# Fitting a nanobody to the helices of a PRD domain

The surface covered by this nanobody was mostly helical, with a few loop residues, and mixed hydrophobic and aromatic side chains with charged ones. It belonged to a PRD domain-containing protein from Paenibacillus. All structures and rankings here came from computation, with nothing measured at the bench.

Target sequence: MCIIDDTLAAIQAKITAEAHELQEVRRLLGELRGKAGRDGLDIGSQKELIIGIHLLAFIRRLAGGEYLPDISEEMFQEISPASAALSKELLSLCELPPGRELDRAEVFYLAVHFEAVRQQT

Starting nanobody: QVQLQESGGGLVQAGGSLRLSCAASGSILFALQVGWYRQAPGKLRELVAAILGEGFLYYADSVKGRFTISRDNAKNTVYLQMNSLKAEDTAVYYCNALLNEGPKARDYWGQGTQVTVSS

Predicted starting complex, target first:
Amino acid sequence: MCIIDDTLAAIQAKITAEAHELQEVRRLLGELRGKAGRDGLDIGSQKELIIGIHLLAFIRRLAGGEYLPDISEEMFQEISPASAALSKELLSLCELPPGRELDRAEVFYLAVHFEAVRQQT
Amino acid sequence: QVQLQESGGGLVQAGGSLRLSCAASGSILFALQVGWYRQAPGKLRELVAAILGEGFLYYADSVKGRFTISRDNAKNTVYLQMNSLKAEDTAVYYCNALLNEGPKARDYWGQGTQVTVSS
Repeated sequence: MCIIDDTLAAIQAKITAEAHELQEVRRLLGELRGKAGRDGLDIGSQKELIIGIHLLAFIRRLAGGEYLPDISEEMFQEISPASAALSKELLSLCELPPGRELDRAEVFYLAVHFEAVRQQT
Repeated sequence: QVQLQESGGGLVQAGGSLRLSCAASGSILFALQVGWYRQAPGKLRELVAAILGEGFLYYADSVKGRFTISRDNAKNTVYLQMNSLKAEDTAVYYCNALLNEGPKARDYWGQGTQVTVSS
């Protein structure tokens, strides 16, 4: 398993990011490793890179006042409660702008990465 | 900018099969979602099948067991294999990709391909 700085370097090779954005992604990936370990979930370095890119986009959506398109209840129910919970826990570590709540689309699209790992075991 | 182009639609008898293709002009490898929607006359557009993240597959209940979504990353192309087609599958089928572009996620849509299932 790579150190988080290797993952950040890989993100930066694909996407130009500000230092403060990378610092936040570093923090969230550190939290992810702890939370996934608690759940017995082996994310792996390739998925960690993809999740890091996703988290960067989420940070940018918060800063820009942007949202993902909504999803149906039927679609949301395709992910397990455990994957949804891990996603919500991780995203809740971010300070949300005033009036912004964590919507189910954000929970869902991040949780899909965790669900894919769970279903492979 | 990504452009999506569907092909493979047409007229088919009930019980038959079709394979739809969607070629993308740009990379869709790391899209949040790629998939197929359909819209029958007088109805709302509905999600039929999607590939989420690196491979989590979603299917609408009405098509489970009959339709299979897949992609070929080398060809930057998404497929929908439609088997055991029924009259209620008649619709315009749209390819869709949801991409993270900068701070905004953007939906990209193809122009649609008609699938008509005759009895």

Residues are numbered sequentially along each chain, without an antibody numbering scheme. Each step edited the best design so far and was compared with it, a higher rank meaning better predicted binding.

## CDR2 and the target's M75

The first step, Y58E, replaced a CDR2 tyrosine that lay against the target's M75 and E78. The design ranked lower. The glutamate sat near the like charge of E78, binder L47 and L52 lost contact with M75, and binder K64 lost its salt bridge to E78. Charge repulsion and the missing ring probably both contributed.

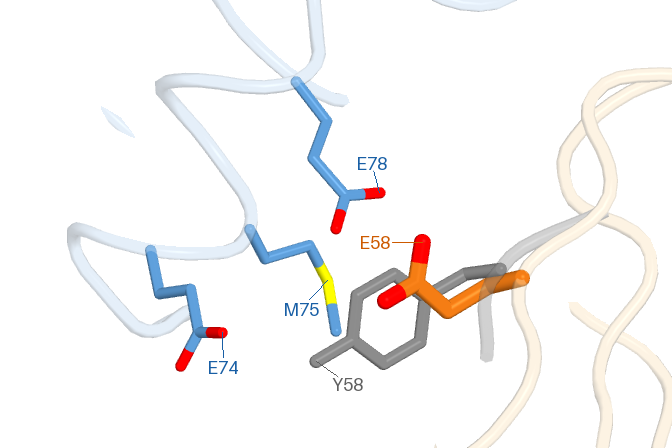
Y58E beside target E74, M75 and E78, with the old side chain gray, the new one orange and target residues blue. In every panel, a dashed line is a polar contact in that particular model; the text goes by what most predictions agree on, which may be fewer bonds.

Next, L52I altered the CDR2 leucine that met a hydrophobic patch formed by target M75, F108, Y109 and V112. This ranked higher and was carried forward. Isoleucine touched the same residues, so the contacts did not explain the gain, though its different branching may have fitted better.

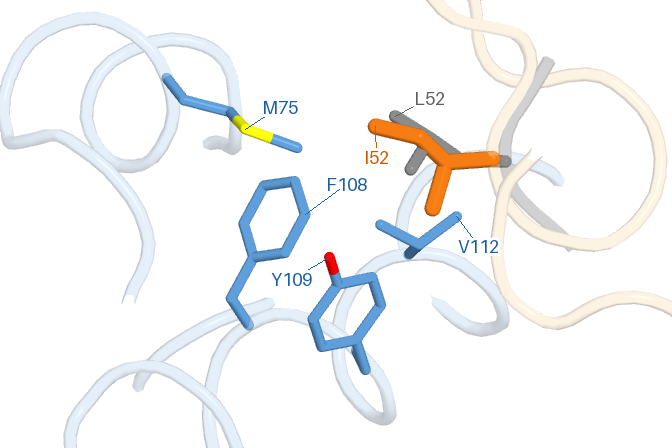
L52I with target M75, F108, Y109 and V112.

## Combinations across the loops

One step combined L32F in CDR1 with G53I and Y58K in CDR2. Binder L32 had grazed target H54, L68 and Y109, G53 had just reached target H113, and Y58 had rested on M75 and E78. The combination ranked far lower. No reliable binding arrangement emerged, and the loss could not be assigned to any one edit.

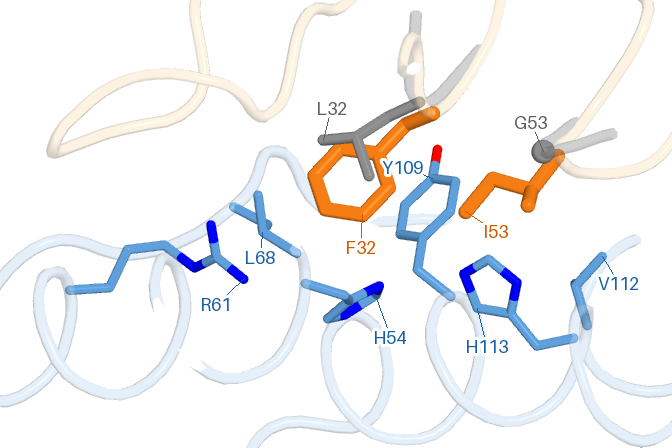
L32F and G53I among target H54, R61, L68, Y109, V112 and H113.

L32F was also tried with L98V and P103R in CDR3. Binder L98 had leaned on target P69 and Y109, while P103 had brushed R60, R61 and E66. Again the rank was far lower and the placement uncertain. The shared L32F raised a suspicion of crowding, but it was never tested alone.

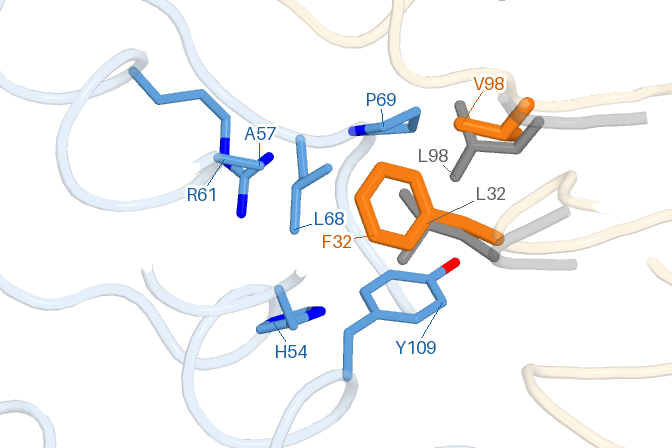
L32F and L98V near target H54, R61, L68, P69 and Y109.

## CDR3 beside the target's arginines

N100W replaced a CDR3 asparagine that hydrogen-bonded to target R61. The result ranked far lower. Tryptophan lay against target A57 and R60 without that bond, and its bulk was probably hard to accommodate.

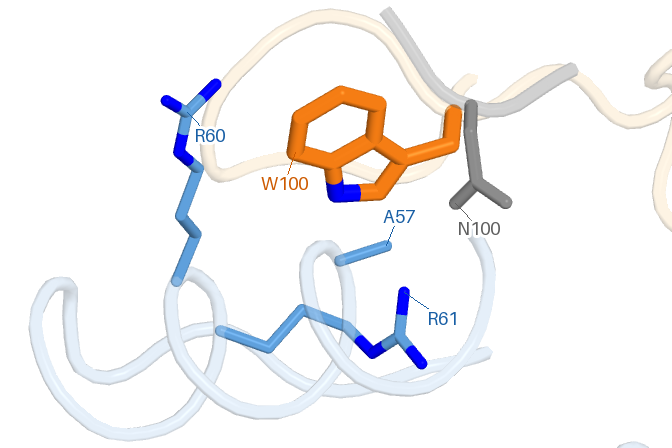
N100W beside target A57, R60 and R61.

Further along the loop, P103W replaced the proline that skimmed target R60, R61 and E66. It ranked lower, although the new ring reached target I15, A57 and R60. Fitting so large a group may have strained the loop.

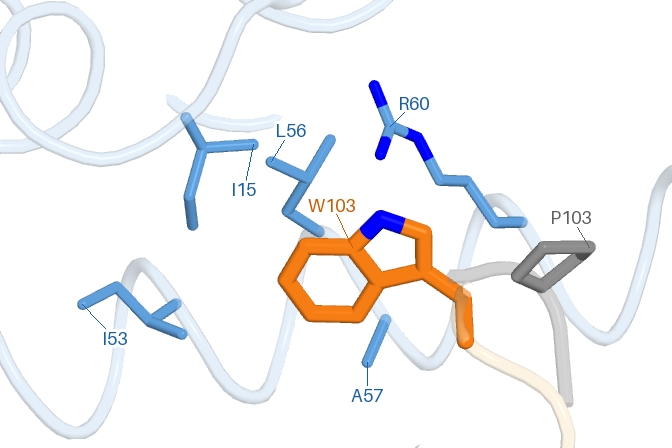
P103W with target I15, I53, L56, A57 and R60.

## CDR2 near the target's V112

F56G removed a binder ring that spanned target E78, I79, V112 and E115. The design fell far down the ranking, and its position on the target could not be predicted with confidence. Glycine presumably left that surface uncovered and may also have loosened CDR2.

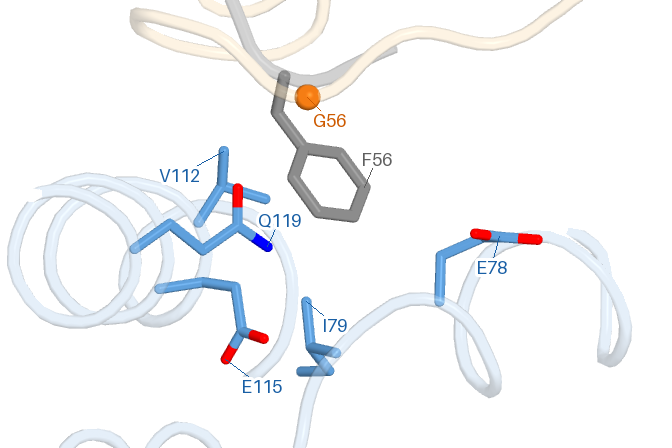
F56G beside target E78, I79, V112, E115 and Q119.

## CDR3 and the target's loop

A105Y enlarged a CDR3 alanine that only just met target L68. This ranked lower. Tyrosine settled against L68 and P69, but binder L98 lost contact with target Y109, suggesting that the new ring displaced useful packing.

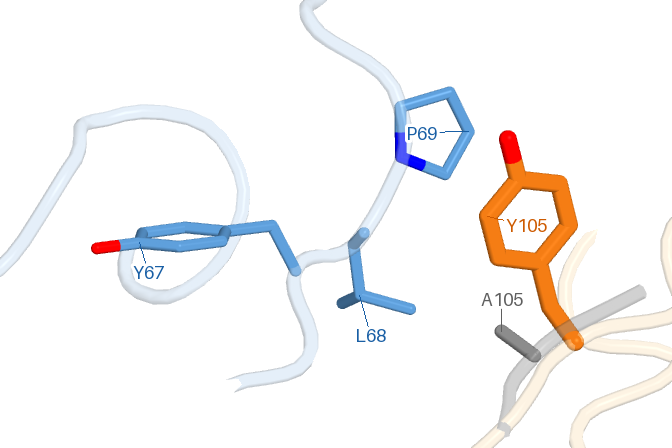
A105Y next to target Y67, L68 and P69.

With N100R, the binder asparagine bonded to target R61 gave way to a long, positive side chain. The rank was lower. Arginine hydrogen-bonded to target H54 instead. Binder P103 now touched R61 and bonded to it through the backbone, while binder D61 came near the like charge of target E78. These shifts suggested that the longer side chain disturbed the fit.

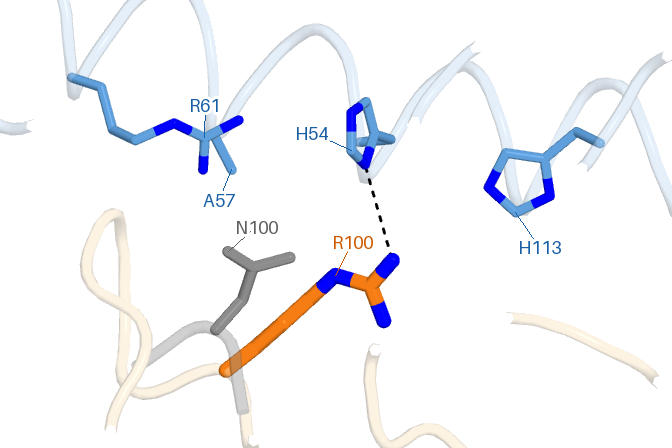
N100R among target H54, A57, R61 and H113.

P103I revisited the binder proline and its light contacts with target R60, R61 and E66. The rank was about the same, so proline stayed. Isoleucine made firmer contact with R60 and E66, apparently at a site where extra packing mattered little.

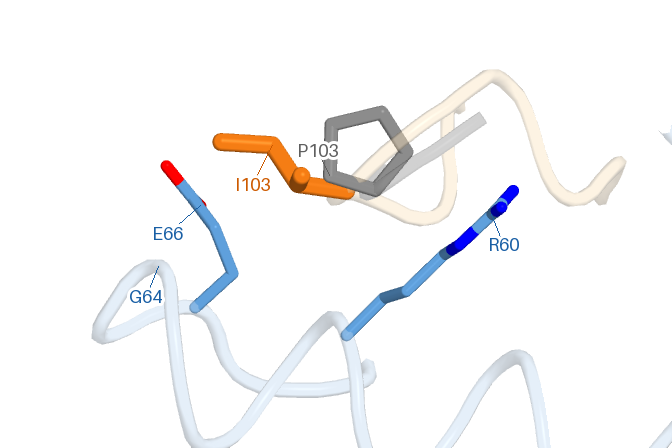
P103I beside target R60, G64 and E66.

## CDR2 and the target's acidic side

Y58F removed the hydroxyl from the binder tyrosine lying on target M75 and E78. The design ranked higher and became the best design so far, carrying I52 and F58. Phenylalanine kept both contacts and added target E74. Together with Y58E, this suggested that the ring was the useful part and that a polar tip was unnecessary.

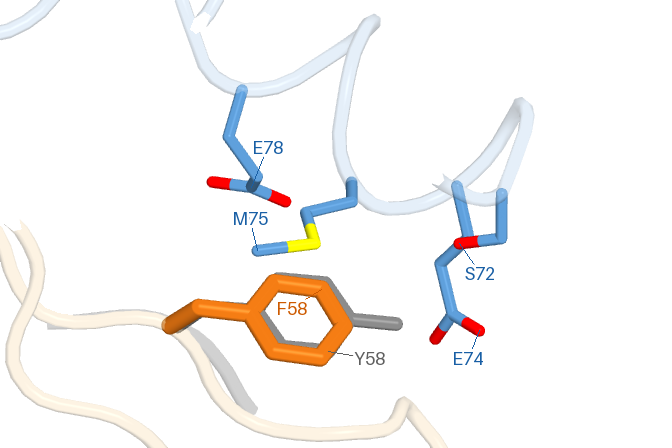
Y58F with target S72, E74, M75 and E78.

F56K exchanged the binder ring covering target E78, I79, V112 and E115 for a positive charge. It ranked lower. Lysine lay along E78, forming a salt bridge and a hydrogen bond to its backbone, but the other contacts disappeared, as did the bridge from binder K64 to E78. As with glycine, losing the ring's broad coverage was the likely cost.

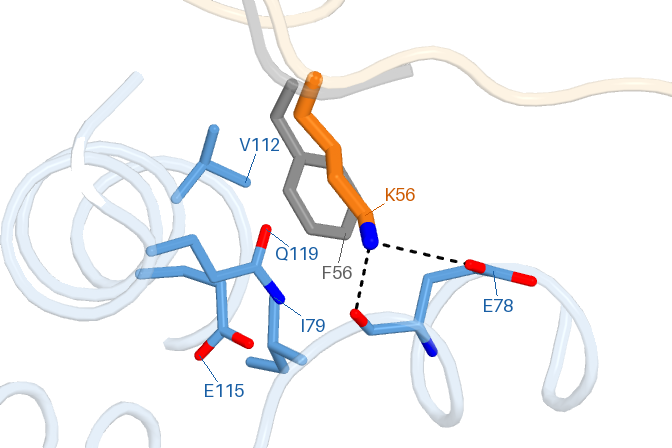
F56K near target E78, I79, V112, E115 and Q119.

## Around the target's R61, K47 and R60

N100H put a ring in place of the binder asparagine that bonded to target R61. The design ranked far lower. Histidine kept a hydrogen bond to R61 and touched A57, while binder F30 gained target K14 and I53 and binder I52 lost M75. The bond alone was evidently not enough. All the replacements tried here were larger than asparagine, pointing to limited room.

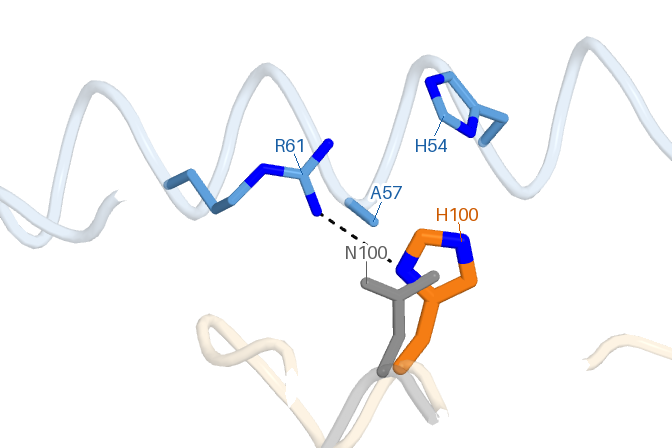
N100H beside target H54, A57 and R61.

The following step joined I52F, G55D and P103S. Binder I52 had occupied the patch of target M75, F108, Y109 and V112, G55 in CDR2 had made no lasting contact, and P103 had rested against target R60. This design ranked far higher, and all three edits were carried forward.

F52 covered the same patch and S103 still met R60. D55 added a salt bridge to target K47 and a hydrogen bond to Q120. Elsewhere, binder F30 gained target K14, I50 and I53, while binder F58 and D61 lost, respectively, a contact and a backbone hydrogen bond with target E74. Fuller hydrophobic packing and the new charge pair were plausible reasons, but no edit was isolated.

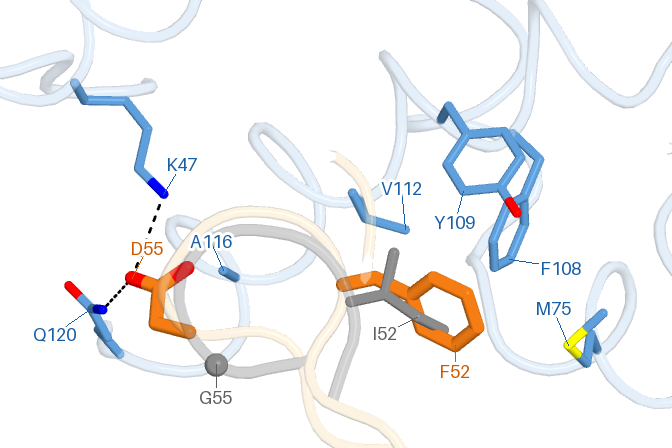
I52F and G55D with target K47, M75, F108, Y109, V112 and Q120.

S103V then changed the binder serine that touched target R60. The ranking was essentially unchanged, and serine was retained. Valine met R60 and also G64, consistent with a position tolerant of modest side chains.

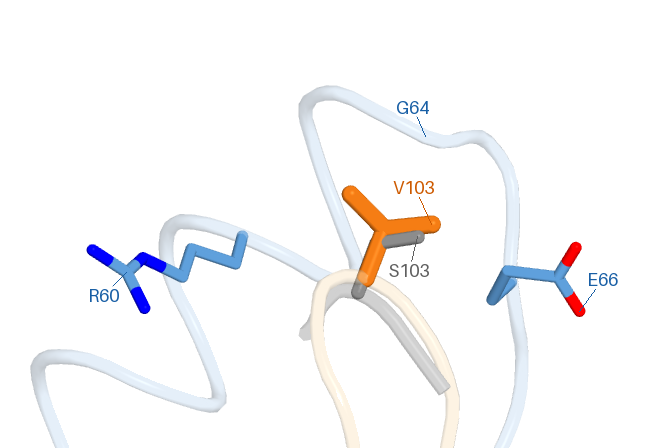
S103V beside target R60, G64 and E66.

## CDR1

L32K placed a charge where the binder's leucine had rested against target Y109. It ranked far lower. Lysine touched L68 and Y109 and hydrogen-bonded to target H54, and binder F56 gained target Q119. However, the lysine also lay near the positive target R61, and repulsion in this partly hydrophobic setting probably outweighed the added contacts.

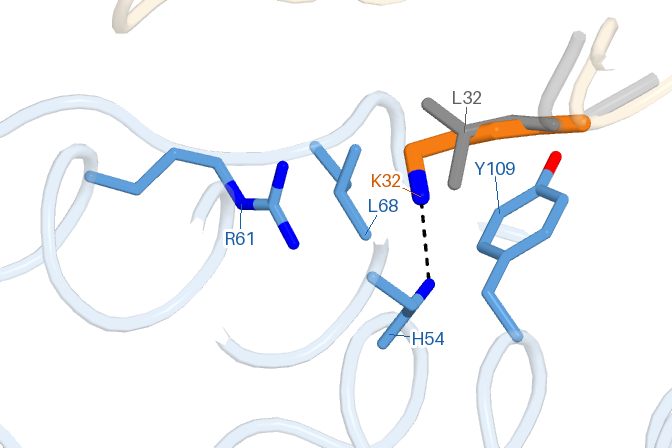
L32K among target H54, R61, L68 and Y109.

F30L shrank the binder residue that touched target K14, I50 and I53. The two designs ranked about level, and phenylalanine stayed. Leucine kept only I53, while binder F58 regained target E74. The ring's wider reach seemed to be dispensable.

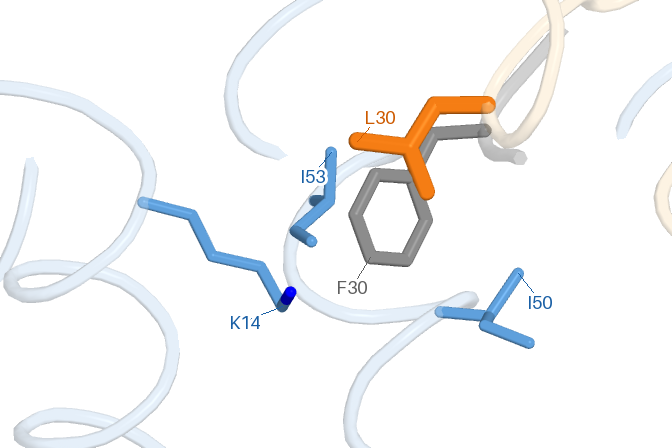
F30L near target K14, I50 and I53.

## The interface as a whole

The best design overall carried L52F (by way of isoleucine), G55D, Y58F and P103S. It ranked far higher than the starting nanobody, and its interface was predicted with confidence.

Final nanobody: QVQLQESGGGLVQAGGSLRLSCAASGSILFALQVGWYRQAPGKLRELVAAIFGEDFLFYADSVKGRFTISRDNAKNTVYLQMNSLKAEDTAVYYCNALLNEGSKARDYWGQGTQVTVSS

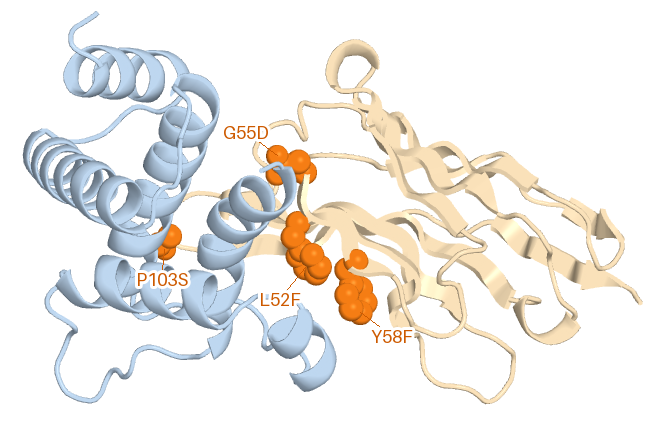
The final complex, with the target pale blue, the binder pale orange and side chains that differ from the start as orange spheres.

The predictions favored a hydrophobic CDR2, with F52 on the target's M75, F108, Y109 and V112, F56 across E78, V112 and E115, and F58 on M75 and E78. Beside these, acidic binder residues E54 and D55 paired with target K47, although the separate value of D55 and F52 remained unknown. Binder L32 and L98 gave target Y109 nonpolar neighbors, and binder Q33 hydrogen-bonded to it. Near target R61, the compact, neutral N100 was preferred to every replacement tried.

Binder position 30 accepted phenylalanine or leucine, and position 103 accepted small to medium side chains. The predictions argued against giving up the ring at binder position 56, enlarging 100, adding large aromatics at 103 or 105, and placing like charges together, as with glutamate at 58 or lysine at 32.